Side-Chain Substitutions in a Minibinder Against a Bacterial Sulfurtransferase

The starting design is an 88-residue helical minibinder that rests two of its helices and a loop against a bacterial sulfurtransferase. All structures and binding outcomes described here come from computation rather than measurement.

Target sequence: MQTNPFAIRTEYVDVDGKPVATDQEGYIQDMSQWSEGFARAQAAKEGLELTSEHWDVIHYIRAHYEKHSVQAQVRDMIKHFAKTWGPEHGNNRHLHDIFPKGGPQKQGNRLAGVRRTKGEH

Starting design: SRELTEEERRLIDEIAEILARRGGGEGFDEAQLRLIEEVVREKGLEALKELWRIAKEMDRAGSEREAKRISRRFWEVVIEMLDEIDEQ

Structure prediction before any mutation:
């Protein structure tokens, strides 16, 4: 049996008894399969307990992607969360503190079911 | 994006030094510095001077509590300027 050496390895996350495909890093393969159940299951796999701040960020990322078709930049997150949480929490350091496995962009995108984009978008 | 002038860079460096020392410390990093630089590139020297004046007020604050309050005001002004940039 031949395998393509460049094939993406598929992993699965169990969402209420239904498997949802991700890549090896945990990014959802089919964005239409996302649900809050996926976010909870993927967070559990990554050892993260989701708080209201986590949900705020997840919902922000999804809303931003729905509107703009590109992933939110840290700049956009800081501008938004400095207003809603105040500058003491709406900053880069706090966002990385609550998303310890790659920060708000990487871990946040995995939980929000949004593929990682290149840095200029 | 345009290059920052020597005067702009000097004032930004002074602001960054004050923020690091008096601004509550824990929330300032390269990401925040890039926001200040963006504001200066887009809004120019007068916006930078406004931010610089707030930073000088922070540096002169007589207590850590007062410096922290001014730091919050500094960032509120930066966010407002970013909103103005985004609305244009």
């Amino acid at each position: 049996m031949q395998t393509n050496p460049f094939a993406i390895r598929t992993e699965y996350v169990d969402v209420d008894g239904k498997p949802v495909a991700t890549d090896q890093e945990g990014y959802i393969q089919d964005m239409s399969q996302w649900s809050e159940g996926f976010a909870r299951a993927q967070a559990a796999k990554e050892g993260l307990e989701l708080t209201s701040e986590h949900w705020d960020v997840i919902h922000y990322i999804r809303a931003h992607y729905e509107k703009h078709s590109v992933q939110a930049q840290v700049r956009d997150m800081i501008k938004h969360f400095a207003k809603t949480w105040g500058p003491e929490h709406g900053n880069n350091r706090h966002l990385h503190d609550i998303f310890p496995k790659g920060g708000p962009q990487k871990q946040g995108n995995r939980l929000a079911g949004v593929r990682r984009t290149k840095g200029e978008h | 994006s345009r290059e920052l002038t020597e005067e702009e860079r000097r004032l930004i460096d002074e602001i960054a030094e004050i923020l690091a020392r008096r601004g509550g410390g824990e929330g300032f990093d390269e990401a925040q510095l890039r926001l200040i630089e963006e504001v200066v590139r887009e809004k120019g020297l007068e916006a930078l001077k406004e931010l610089w004046r707030i930073a000088k007020e922070m540096d002169r604050a007589g207590s850590e509590r007062e410096a922290k309050r001014i730091s919050r005001r500094f960032w509120e002004v930066v966010i407002e300027m970013l909103d103005e940039i985004d609305e244009q």

The site includes a positively charged target helix bearing R75, I78, K79, A82 and K83. From the binder's second helix, L35 lies against target R75 and I78, and E38 forms a salt bridge with R75. From its fourth helix, I79 and L82 supply nonpolar contact, while D83 and D86 pair with the basic side chains. Farther along, binder W75 and R72 meet target loop residues P87 and E88, and binder D29 and A31 touch target N92. Each variant is made from, and compared with, the best design so far, called the working design.

The first variant, A31→L, underperforms in silico. Alanine in the second helix touches only target N92, whereas leucine also reaches V74 and I78. Binder D29 meanwhile loses its close packing with N92. The larger side chain may displace its neighbors, so added hydrophobic contact need not improve the fit.

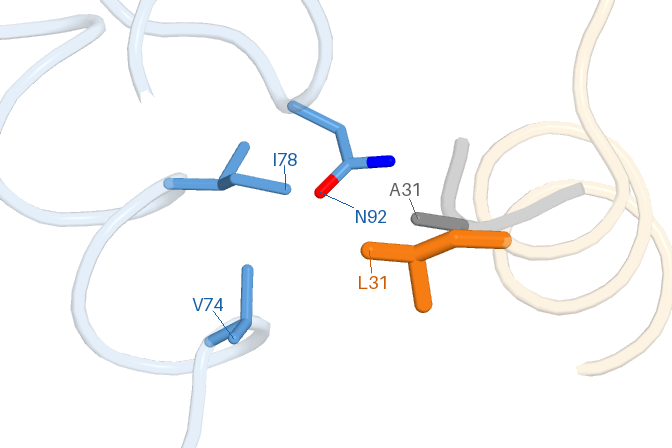
A31→L beside target V74, I78 and N92, with the old side chain in gray, the new one in orange and target residues in blue. In every panel, a dashed line is a polar contact in that particular model; the text counts only contacts that most of the models share.

L35→M is predicted to bind more weakly. Leucine spans target R75 and I78, but methionine retains only I78, and binder L82 loses touch with target K79. A flexible, unbranched chain probably fills this space less well.

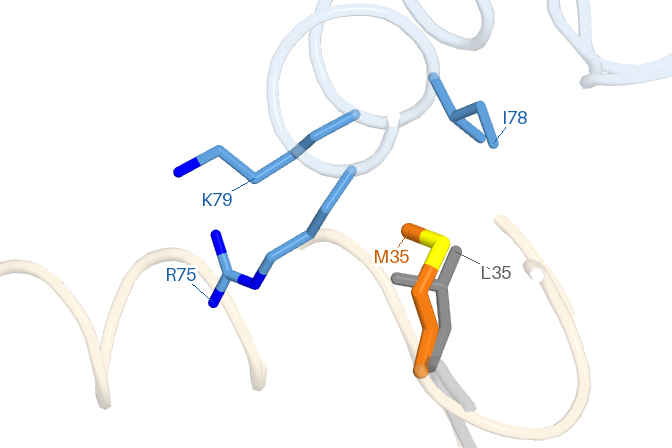
L35→M with target R75, I78 and K79.

E38→Q brings a large predicted loss. Glutamate both lies along target R75 and pairs with its charge. Glutamine is nearly the same shape but neutral, and with it no reliable binding arrangement emerges, suggesting that the salt bridge is an anchor.

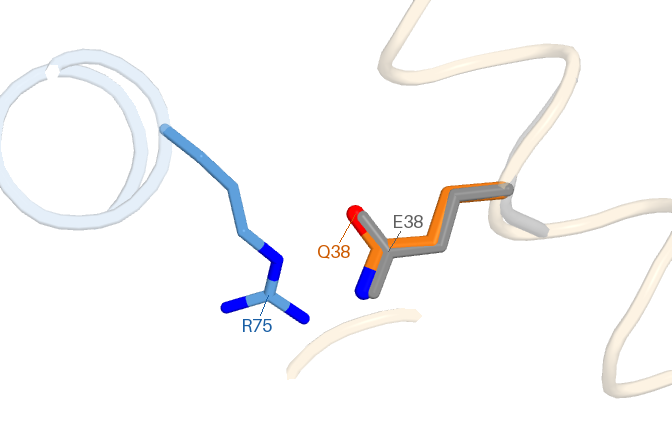
E38→Q near target R75, overlaid on the working design's pose.

With D83→E, the design ranks far worse. Aspartate in the fourth helix bridges target K79 and K83, and the variant cannot be placed on the target with confidence. Since the charge is preserved, the extra methylene may put the carboxylate out of register with the two lysines.

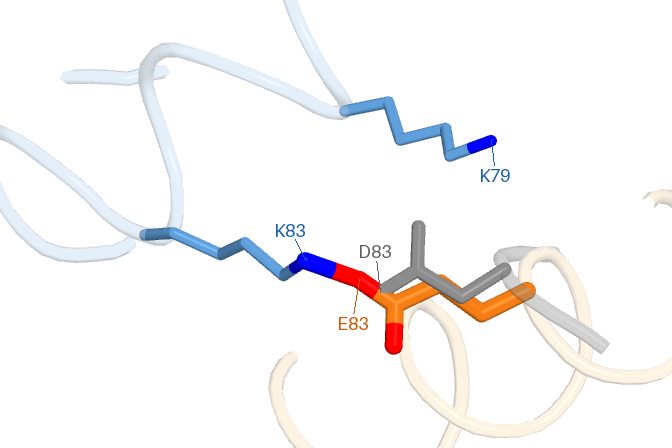
D83→E with target K79 and K83.

D83→Q is also predicted to be strongly deleterious, again leaving the binding mode uncertain. Glutamine is as long as glutamate and lacks the charge needed for either salt bridge. Taken together, the two variants suggest that this position needs a short acidic side chain.

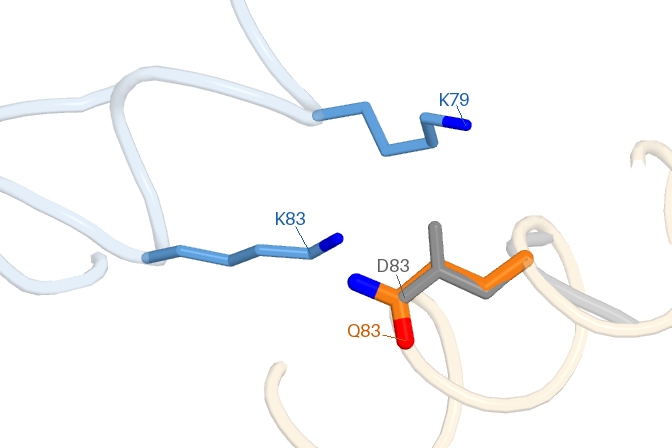
D83→Q near target K79 and K83, overlaid on the working design's pose.

The pair E76→Y and I79→V underperforms by a wide margin. Binder E76 has no consistent target contact, whereas I79 nestles among target K79, A82 and K83. The variant yields no trustworthy complex. Shortening isoleucine could loosen this central packing, although the two substitutions are not separated here.

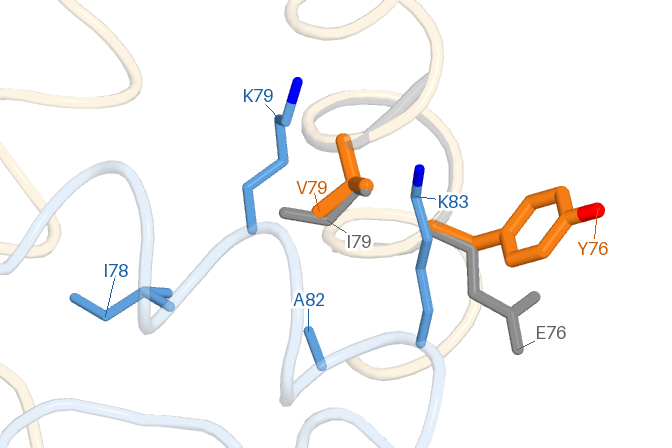
E76→Y and I79→V near target I78, K79, A82 and K83, overlaid on the working design's pose.

Combining E26→Y with D86→E gives a predicted loss. In the binder's loop, E26 only grazes target R93, while tyrosine lies against P87 and E88. Glutamate at binder position 86 keeps the salt bridges to target R75 and K79. Elsewhere, binder D29 trades its hydrogen bond to N92 for one to the R93 backbone, and binder Q32 bonds to the P87 backbone. Packing is lost between binder E38 and target R75, and between binder I79 and target A82. Either substitution could drive this rearrangement.

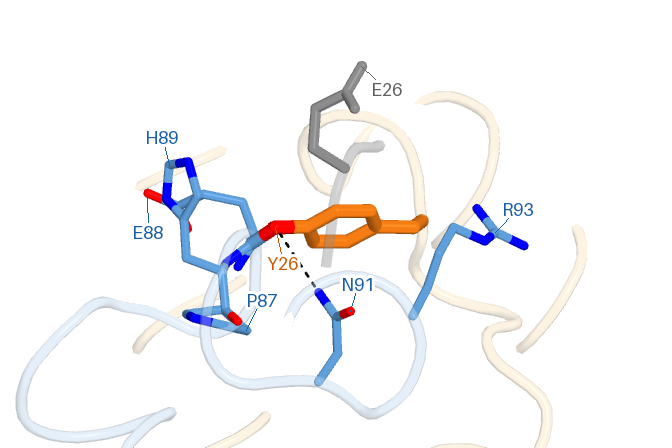
E26→Y near target P87, E88, N91 and R93, with the old binder overlaid on the new pose.

A variant carrying L35→I and E38→F ranks far worse. Both original residues contact target R75, and without them no dependable pose is found. Isoleucine moves the branch point toward the backbone, and phenylalanine removes the charge. Losing the salt bridge might suffice, as E38→Q suggests.

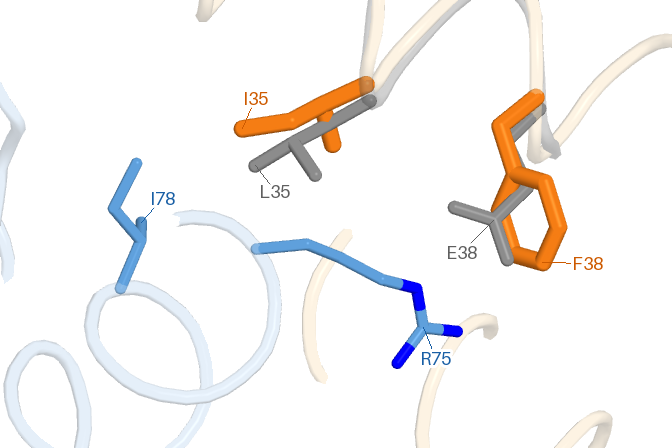
L35→I and E38→F near target R75 and I78, overlaid on the working design's pose.

E26→D together with E38→D is predicted to bind much more weakly, and its placement is unresolved. Both acids keep their charge but lose a methylene. Because E26 hardly meets the target, the likelier cause is that aspartate at position 38 falls short of target R75, though neither change is tested alone.

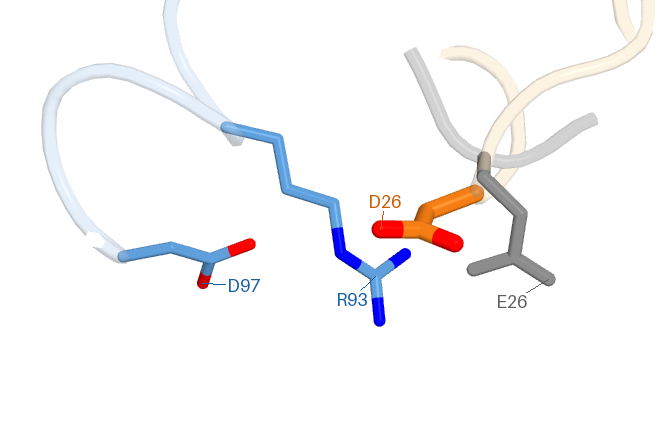
E26→D near target R93 and D97, overlaid on the working design's pose.

For D29→Y with L82→Q, the result is a large predicted loss. Binder D29 hydrogen-bonds to target N92, and L82 lies against target K79. The variant has no well-defined position on the target. A bulky ring in place of a small polar partner, or an amide in place of a hydrocarbon, could each be responsible.

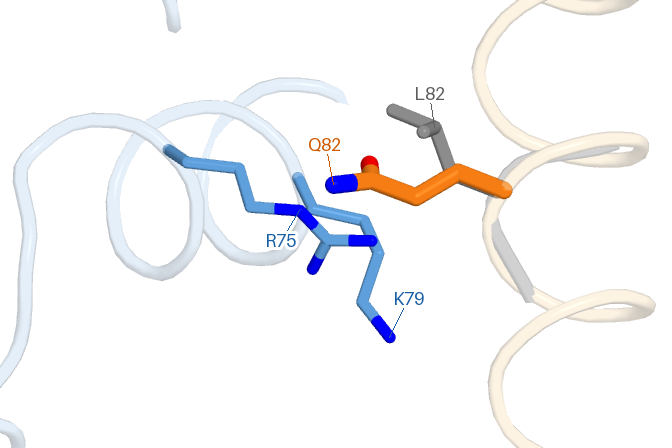
L82→Q near target R75 and K79, overlaid on the working design's pose.

W75→F with E76→Y outperforms the working design in silico. Phenylalanine preserves tryptophan's contact with target P87, and tyrosine adds another where glutamate had no lasting one. Binder R72 now also leans against target E88, while D29 loses its packing with N92. Aromatic faces stack well against proline, so two rings around P87 plausibly explain the gain. E76→Y also appeared alongside I79→V, which casts further suspicion on that valine. Both new residues enter the working design.

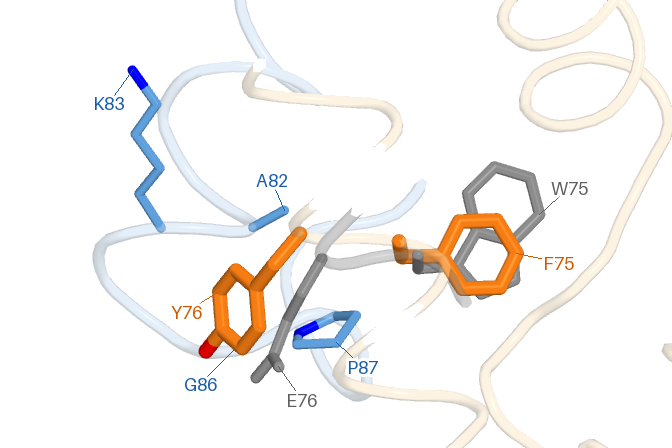
W75→F and E76→Y with target A82, K83, G86 and P87.

L82→R is predicted to be strongly deleterious. Leucine offers a nonpolar surface to target K79, but with arginine no convincing complex forms. A positive charge facing an already basic helix is probably repelled.

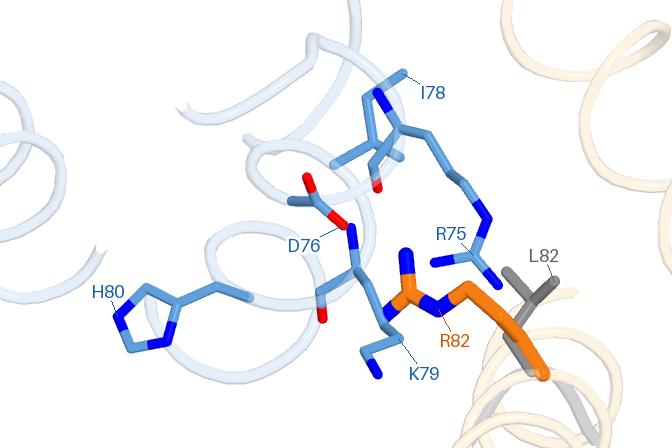
L82→R near target R75, I78 and K79, overlaid on the working design's pose.

A67→I is predicted to bind more tightly. Neither residue at this fourth-helix position makes sustained contact with the target, although binder E26 now settles against target P87. The contacts do not explain the gain directly, and an effect on the binder's own packing is only a possibility. I67 is carried forward.

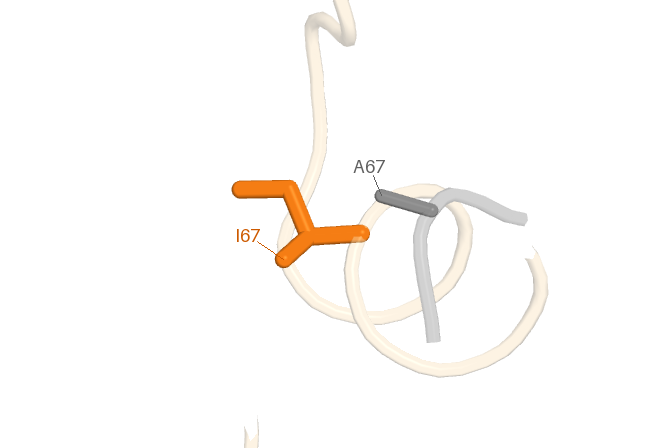
A67→I, with no target residue close enough to be drawn.

Y76→N ranks far worse. Tyrosine's contact with target P87 disappears, and asparagine merely brushes target K83. Binder E26 withdraws from P87 and E88, D29 exchanges its hydrogen bond to N92 for bonds to the backbone of N92 and R93, and binder Q32 bonds to the P87 backbone. These polar contacts apparently cannot replace the ring, which supports a real role for Y76.

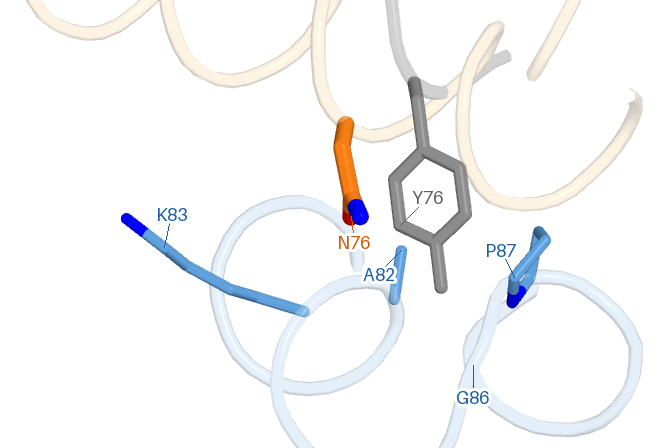
Y76→N with target A82, K83, G86 and P87.

A large predicted loss follows L35→G. Glycine removes the side chain that covers target R75 and I78, and the model no longer settles on a credible pose. It probably leaves a cavity, and its flexibility may also destabilize the second helix.

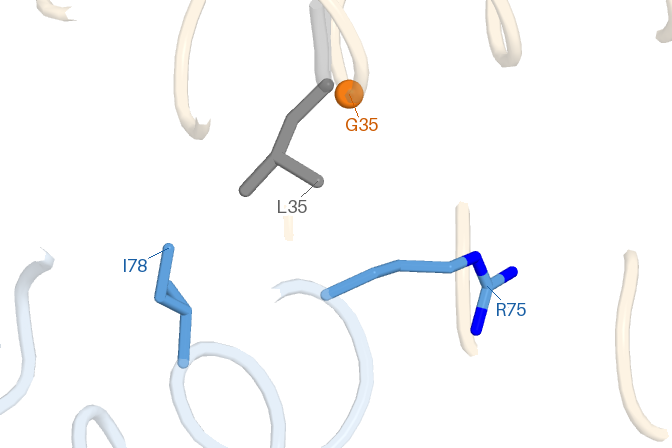
L35→G near target R75 and I78, overlaid on the working design's pose.

D83→T with D86→G underperforms severely in silico. The two binder aspartates form salt bridges with target R75, K79 and K83, and the variant's docking is uncertain. Neither replacement is charged, so the loss fits a need for acids here, without showing how much each contributes.

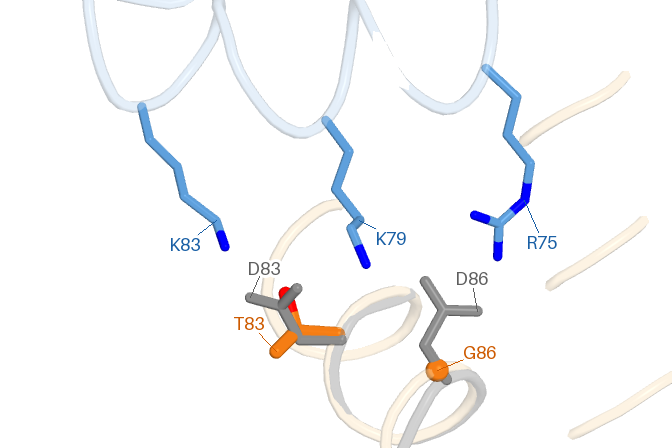
D83→T and D86→G near target R75, K79 and K83, overlaid on the working design's pose.

E26→M with A31→V gives a predicted gain. In the working design, E26 touches target P87 but holds its negative charge close to target E88. Methionine lies against both and keeps the backbone hydrogen bond to target N91, presumably relieving the repulsion. Valine keeps alanine's contact with N92 without reaching as far as leucine did, and binder I79 gains contact with target I78. The credit cannot be divided, and both substitutions join the working design.

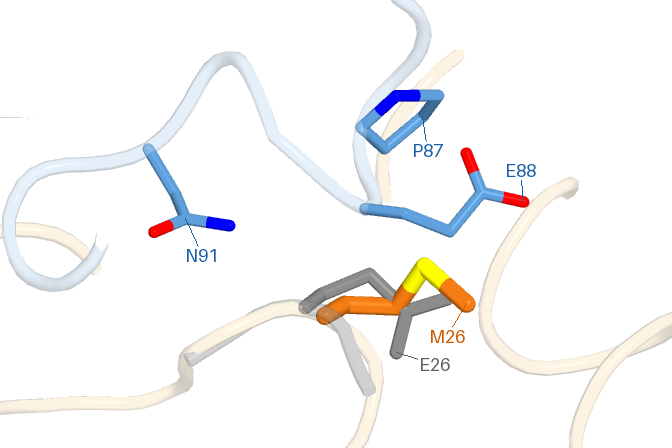
E26→M with target P87, E88 and N91.

G24→M is predicted to be neutral. Glycine and methionine alike only skim target R93 from the binder's loop, so the added side chain seems to find little to engage. The working design keeps G24.

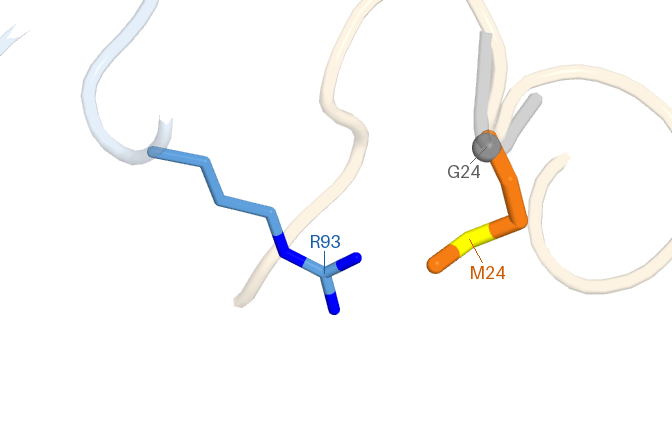
G24→M with target R93.

The best design overall carries E26→M, A31→V, A67→I, W75→F and E76→Y. It ranks far better than the starting design in silico, and its interface is modelled with confidence.

Final design: SRELTEEERRLIDEIAEILARRGGGMGFDEVQLRLIEEVVREKGLEALKELWRIAKEMDRAGSEREIKRISRRFFYVVIEMLDEIDEQ

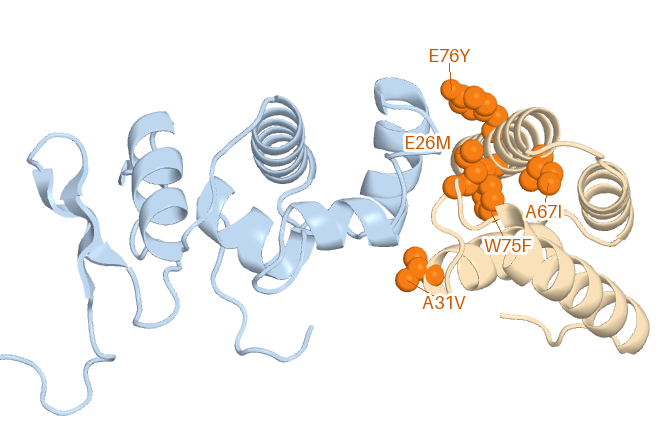
The final complex, with the target in pale blue, the binder in pale orange and the side chains that differ from the start as orange spheres.

Against the target's basic helix, the predictions favor acids of the right length: binder E38 for target R75, binder D83 for target K79 and K83, and binder D86 for target R75 and K79, although the evidence on length at position 86 is inconclusive. Between these charges they favor the branched hydrophobic residues L35, I79 and L82, which cover target I78, A82 and the hydrocarbon stems of the basic side chains.

Around target P87 and E88, the predictions favor aromatic rings at binder positions 75 and 76, an uncharged methionine at 26, and R72 as a salt-bridge partner for E88. Beside target N92, the best design keeps D29 as a hydrogen-bond partner and has a modest valine at 31, while its isoleucine at 67 appears to help indirectly. The changes to avoid are neutralizing or resizing E38 and D83, replacing L35, putting a positive charge at binder position 82, enlarging position 31 to leucine, and giving up the ring at 76.